The target is ribonuclease P protein component 4 from Candidatus Woesearchaeota, part of the enzyme that trims precursor transfer RNAs.

The target sequence, which may be one domain of the protein: MLNKFKVRKEKLKKQARIDISNFMKLAKESFKDDKAKSNRCVRKARRLAMKHNIRLNSSIKKRFCKHCYSYLVPSENLRIRTREGKLVYYCLDCKKYMRFPIKKII

The starting design, a helical minibinder of 90 residues: QSEKEEIAEILKEMGKNPEALARQMKENKEEGGSKESLIFLMLAGMASSSPEATIQTFRDAGYSDEEIEEILSMIENSEELQELIKLAQQ

Here is the predicted structure of the unmutated complex.
Amino acid sequence: MLNKFKVRKEKLKKQARIDISNFMKLAKESFKDDKAKSNRCVRKARRLAMKHNIRLNSSIKKRFCKHCYSYLVPSENLRIRTREGKLVYYCLDCKKYMRFPIKKII
Amino acid sequence: QSEKEEIAEILKEMGKNPEALARQMKENKEEGGSKESLIFLMLAGMASSSPEATIQTFRDAGYSDEEIEEILSMIENSEELQELIKLAQQ
Repeated sequence: MLNKFKVRKEKLKKQARIDISNFMKLAKESFKDDKAKSNRCVRKARRLAMKHNIRLNSSIKKRFCKHCYSYLVPSENLRIRTREGKLVYYCLDCKKYMRFPIKKII
Repeated sequence: QSEKEEIAEILKEMGKNPEALARQMKENKEEGGSKESLIFLMLAGMASSSPEATIQTFRDAGYSDEEIEEILSMIENSEELQELIKLAQQ
């Protein structure tokens, strides 16, 4: 097995993680003034993750709606509640729920 | 531990927009929201403002003093919730 292909693949994956972070940052920055751009940045970050088989961490997954890919800002287009040991996200843009189990903290 | 830190960041971010948070408290009252949700919203308020200011915001949203006192007692009796507030205030 040629080590050069694994090294190059890993360098591309490392760059993709940086680009994903930057797209999520751009999505946040453009949310207020250009929501369509914000949502496009989320979709670009997701496409990069899929292309490079990068698993998005919990923090990034909670920053966008899995149904409509809107960038989510608490109390703007995102309603957050807790119920039955779950964090309940309600996206006001598409009116769909995401539920994340939490340990018994609340 | 990392889950608690993640929740603290959510509470902190919710507290950065106090007008939007006050609207959430009012909506929770209008929809008959659960005590779990009321605790969560009060934690978000305490992350960004004094307990006194948070209590007043809940009064303005239509919560009775009895409702508010019950939730405060639940928070005061929970070391986990108190730790969560401290993390969210950092």

The site on the target runs from a helical patch around Lys62 and Arg63, through a loop containing Pro74 and Ser75, to the strand from Leu78 to Arg83. It also takes in Leu87 and the tail ending in Ile105 and Ile106, so it mixes positive charges with hydrophobic side chains.

All structures and all gains or losses in binding come from computation, and no experiment has checked them. Every change is made in the binder, and each mutant is compared with the reference, the best design up to that point.

Problem. What happens when Ile7Thr in helix 1 is combined with Leu21Tyr in helix 2?

Solution. The mutant is a far poorer predicted binder, with no reliable placement on the target. In the reference, the binder's Ile7 rests against the target's Ile102, while its Leu21 makes no consistent target contact. Smaller, more polar threonine may weaken that hydrophobic pairing, or bulky tyrosine may disturb the binder's own fold. Neither cause can be singled out, and the starting design remains the reference.

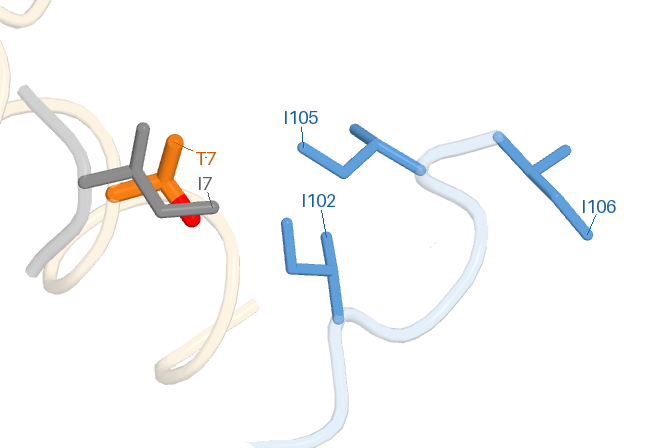
Ile7Thr near the target's Ile102, Ile105 and Ile106, with the old side chain in gray, the new one in orange and target residues in blue. Here and below, any dashes link polar atoms that lie close in one sampled model; a bond that most other predictions lack is treated as absent in the text.

Problem. How does Phe40Ala, in helix 3, affect the design?

Solution. It is predicted to be very harmful and is discarded. The binder's Phe40 lies among the target's Ile80, Thr82, Leu87 and Ile106, and with alanine there the complex has no dependable model. A methyl group presumably leaves empty the largely hydrophobic space that the ring fills.

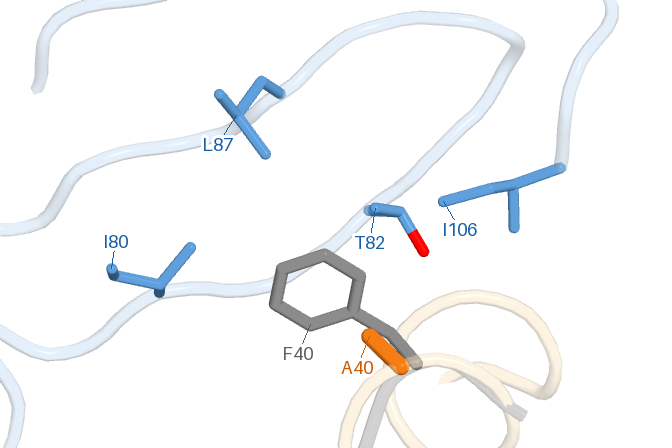
Phe40Ala laid onto the reference's pose, with the target's Ile80, Thr82, Leu87 and Ile106.

Problem. What does Phe40Tyr do at the same position?

Solution. This too gives a far poorer predicted binder, again without a trustworthy arrangement, so phenylalanine stays. Tyrosine keeps the ring and adds only a hydroxyl. The likely lesson is that the pocket by the target's Ile80 and Leu87 is selective about both shape and polarity.

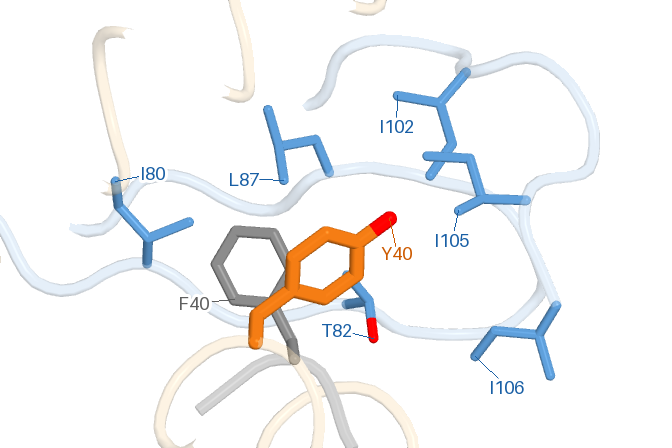
Phe40Tyr with the target's Ile80, Thr82, Leu87, Ile102, Ile105 and Ile106.

Problem. What follows from Leu81Ala, in helix 6?

Solution. The mutant is a better predicted binder and becomes the reference. Leucine leans on the target's Ile105 and Ile106, whereas alanine only grazes them. Other contacts shift: the binder's Phe40 trades the target's Ile106 for Ile105, and its Met74 picks up Ile106. The binder's Ile10 also reaches the target's Ile80, while its Met14 leaves Pro74. The smaller side chain may give the target's tail room to settle differently.

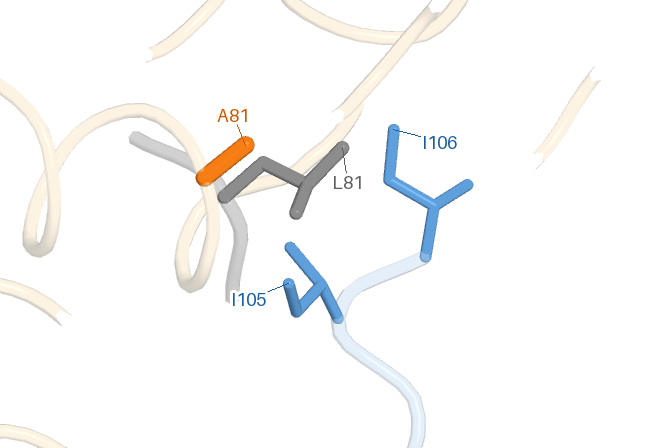
Leu81Ala beside the target's Ile105 and Ile106.

Problem. How does the new reference respond to Asn28Gln, in helix 2?

Solution. The change is predicted to be harmful and is not kept. Both amides make only marginal contact with the target's Arg81, but the binder's Ser37 loses its hydrogen bond to the backbone of the target's Thr82. The longer side chain may nudge this part of the binder away from the strand.

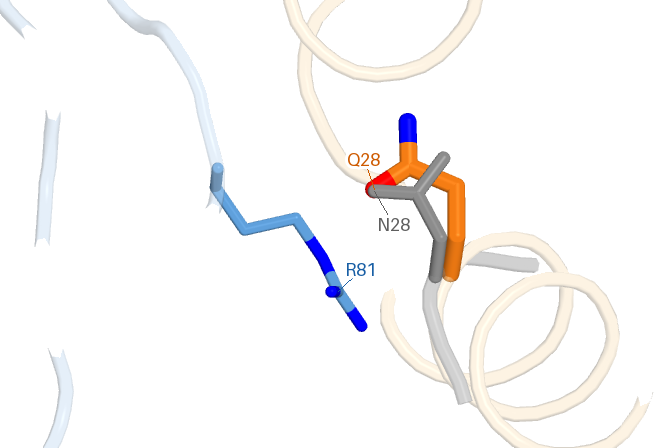
Asn28Gln next to the target's Arg81.

Problem. What is the effect of Ile75Arg, in helix 5?

Solution. A poorer predicted binder results, so isoleucine is retained. It just brushes the target's Ile106, and arginine finds no lasting partner. So small a lost contact explains little, though added positive charge may be unwelcome near a basic target.

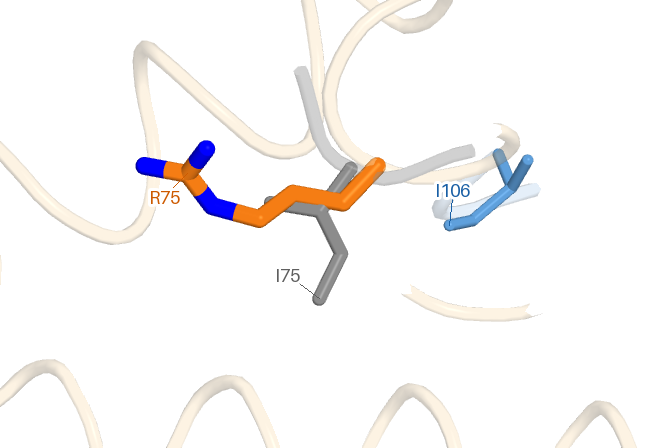
Ile75Arg near the target's Ile106.

Problem. How does Gln24Asp, in helix 2, compare with the reference?

Solution. It is predicted to be harmless, with no clear benefit, and is not adopted. Glutamine hydrogen-bonds to the target's Arg81 through both backbone and side chain. Aspartate keeps the backbone bond, lies against the arginine and forms a salt bridge with it. On an exposed surface, where water competes for charges, the ion pair may be worth no more than the bond it replaces.

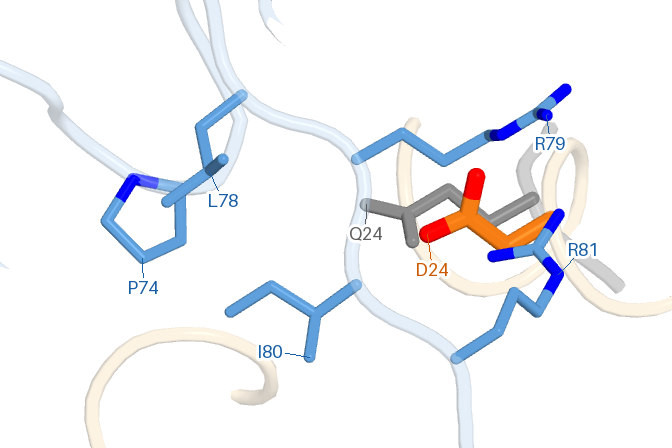
Gln24Asp with the target's Pro74 and Leu78 to Arg81.

Problem. What comes of pairing Ala20Gly in helix 2 with Leu38Ile in helix 3?

Solution. Together they are predicted to be helpful, and both enter the reference. Alanine sits against the target's Ser75, which glycine hardly reaches, and neither residue at binder position 38 holds a target contact. The binder's Asn17 gains a hydrogen bond to the target's Glu76, and its Met14 returns to Pro74.

There are apparent costs: the binder's Ile10 leaves the target's Ile80, its Glu13 loses a salt bridge to Arg63, and its Lys16 approaches the target's like-charged Lys28. Glycine may let the target's loop sit more comfortably, but the credit cannot be divided between the changes.

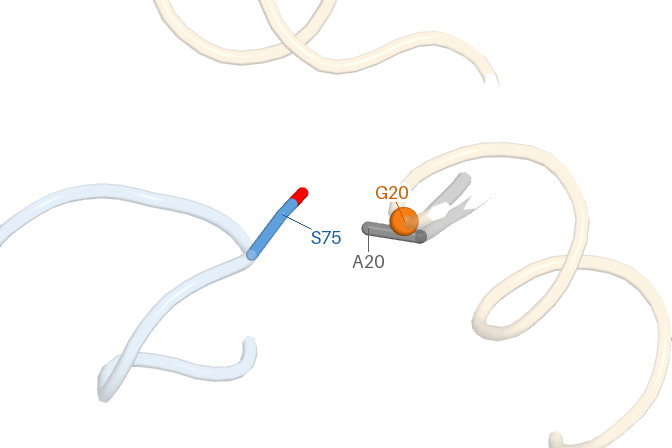
Ala20Gly beside the target's Ser75.

Problem. What does Asn28Gln do in this new background?

Solution. It is again predicted to be harmful, and asparagine stays. Here either amide lies along the target's Arg81 and hydrogen-bonds to it. With glutamine, the binder's Glu13 regains the target's Arg63 and its Asn17 bonds to the backbone of Ser75. However, the binder's Gln24 loses its backbone bond to Arg81, and its Ser37 again lets go of Thr82. That repeated loss suggests the shorter amide better preserves the fit along the strand.

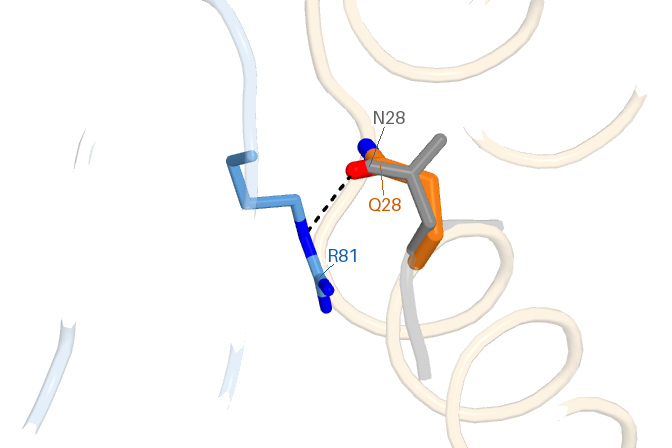
Asn28Gln with the target's Arg81.

Problem. How does a mutant with Glu31Val in helix 2 and Phe40Ile in helix 3 fare?

Solution. It is a far poorer predicted binder, with no convincing bound model, and is dropped. In the reference, the binder's Glu31 forms a salt bridge with the target's Arg81, and its Phe40 nestles among Ile80, Thr82, Leu87 and Ile105. Valine removes the charge, and isoleucine replaces a flat ring with a smaller, branched group. The earlier mutants cast suspicion on position 40, but either change could contribute.

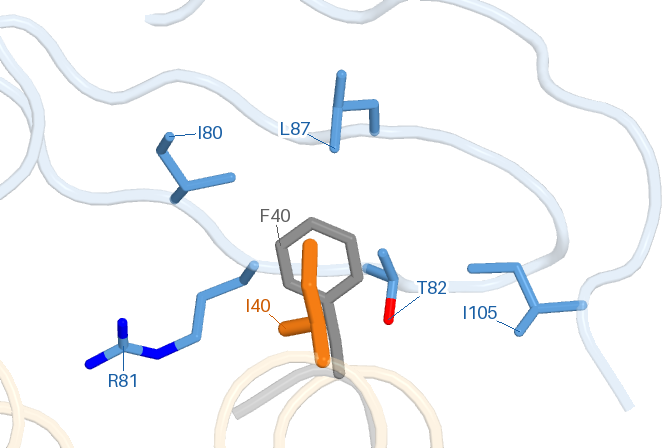
Phe40Ile laid onto the reference's pose, with the target's Ile80, Arg81, Thr82, Leu87 and Ile105.

Problem. What about Gln24Arg together with Phe40Leu?

Solution. The pair is predicted to be very harmful, leaving the binder's position uncertain, and neither change is kept. The binder's Gln24 hydrogen-bonds to the target's Ser75, Arg81 and Ile80 backbone, and touches Arg79. Arginine would bring positive charge close to those target arginines, while leucine may fill the Phe40 pocket less completely. Their separate effects are unknown.

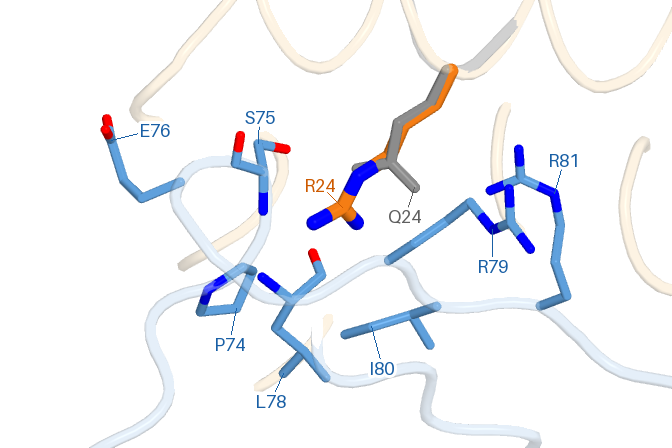
Gln24Arg laid onto the reference's pose, with the target's Pro74 to Glu76 and Leu78 to Arg81.

Problem. What does Gln24Asp do now that Gly20 and Ile38 are present?

Solution. Predicted binding is again about level, so glutamine remains. Aspartate keeps the hydrogen bond to the target's Ser75 and the backbone bond to Arg81. It gives up the side-chain bonds to Arg81 and the Ile80 backbone, along with the Arg79 contact, and forms no salt bridge. The backbone bond, which survives in both aspartate mutants, may matter more than the side chain's reach.

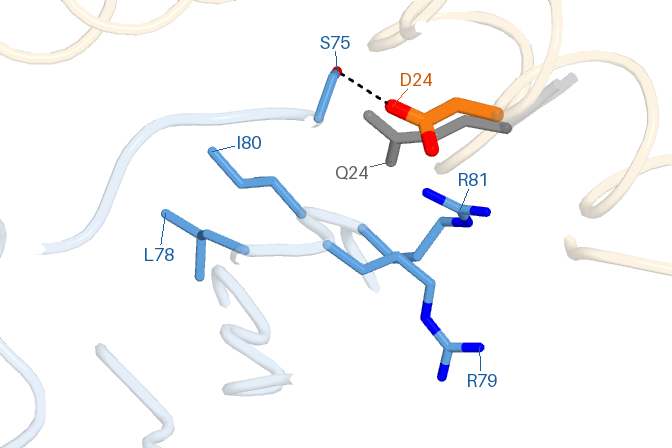
Gln24Asp with the target's Ser75 and Leu78 to Arg81.

Problem. What is the result of Ile39Ala, in helix 3?

Solution. The change is predicted to be neutral and is not carried forward. Alanine still meets the target's Ile106, and the binder's Leu43 joins it there, perhaps making up for the lost bulk. At the target's Ile105, a backbone bond from the binder's Ala81 replaces a bond from its Ser78. The binder's Glu13 regains the target's Arg63, its Lys16 moves away from Lys28 and its Asn17 slips off Ser75, all with no net predicted gain.

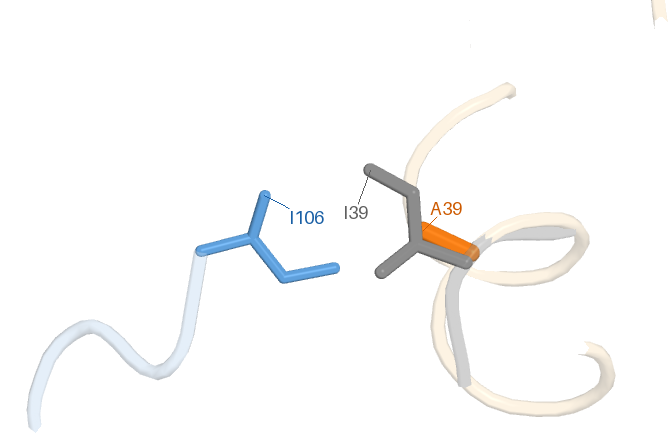
Ile39Ala against the target's Ile106.

Problem. How does Asn17His, in the loop after helix 1, turn out?

Solution. The mutant is a poorer predicted binder and is set aside. Both residues touch the target's Ser75, but only asparagine hydrogen-bonds to Glu76. Histidine can donate hydrogen bonds too, so its rigid ring probably has the wrong geometry here.

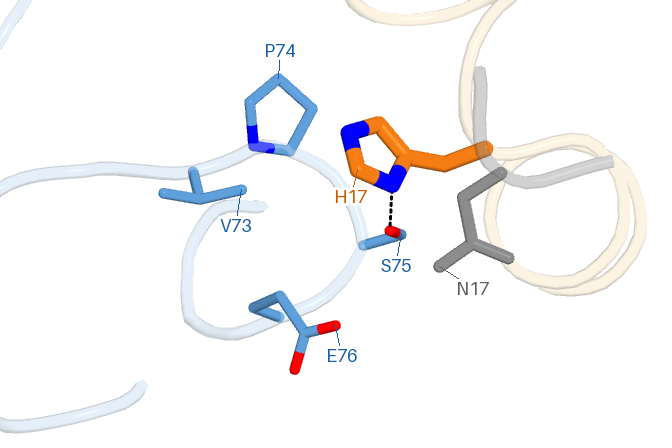
Asn17His beside the target's Val73 to Glu76.

Problem. What does Ser48Gly, in helix 3, do to the design?

Solution. It yields a better predicted binder, which becomes the reference. Neither residue has a steady partner on the target, so the effect is presumably indirect. The backbones of the binder's Gly20 and Ala81 now hydrogen-bond to the target's Ser75 and Ile105, respectively. The binder's Glu13 regains the target's Arg63, and its Lys16 leaves Lys28. Meanwhile the binder's Asn17 and Gln24 lose their packing against the target's Ser75 and Arg79. Several of these shifts also accompany the neutral Ile39Ala, so the contacts do not fully explain the gain.

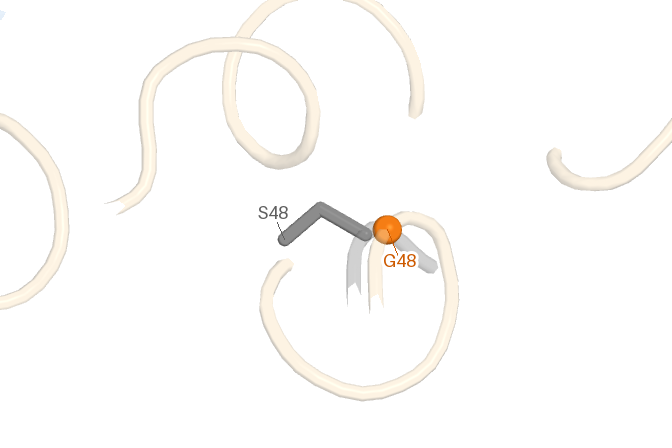
Ser48Gly, with no target residue close enough to be drawn.

Problem. What is the effect of Glu36Asp, in helix 3?

Solution. It is predicted to be harmless but no improvement, and glutamate stays. Aspartate still touches the target's Thr82, keeps the backbone hydrogen bond to it and bonds to the Glu84 backbone. Being shorter, it no longer reaches Arg83 or the Gly85 backbone, which suggests those outer contacts are dispensable.

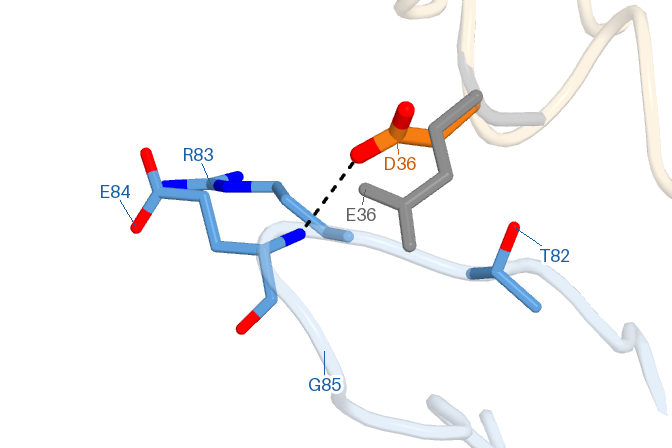
Glu36Asp with the target's Thr82, Arg83, Glu84 and Gly85.

The best design overall carries Ala20Gly, Leu38Ile, Ser48Gly and Leu81Ala. It is a far better predicted binder than the start, and its interface is modelled with confidence.

The final sequence: QSEKEEIAEILKEMGKNPEGLARQMKENKEEGGSKESIIFLMLAGMAGSSPEATIQTFRDAGYSDEEIEEILSMIENSEEAQELIKLAQQ

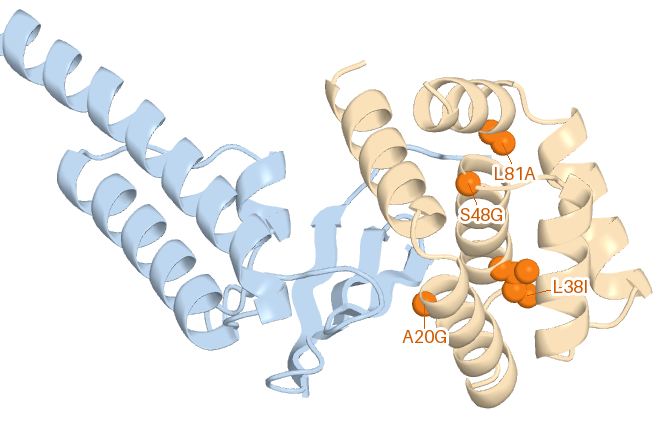
The whole final complex, with the target in pale blue, the binder in pale orange and the side chains that differ from the start as orange spheres.

For this target, the predictions favor phenylalanine at binder position 40, set among the target's Ile80, Thr82, Leu87 and Ile105. The binder's Ile7, Met14 and Met74 add hydrophobic contacts with the target's Ile102, Ile80 and Ile106, respectively. Near the target's tail, alanine is preferred to leucine at binder position 81 and tolerated at 39. Glycine is favored at 48, and at 20 when paired with Ile38.

Around this core, the predictions favor asparagine at binder positions 17 and 28, facing the target's Glu76 and Arg81. Binder position 24 accepts glutamine or aspartate and position 36 either acid, while the binder's Ser37 holds the target's Thr82 backbone. In the final model, the binder's Glu6 and Glu13 pair with the target's Lys62 and Arg63, and its Glu27 and Glu31 with Arg79 and Arg81, though none of these acids is tested alone.

The predictions argue against replacing the binder's Phe40, even with tyrosine, and against glutamine at 28, histidine at 17 and arginine at 75. Ile7Thr, Leu21Tyr, Gln24Arg and Glu31Val also call for caution, although each is seen only alongside another change.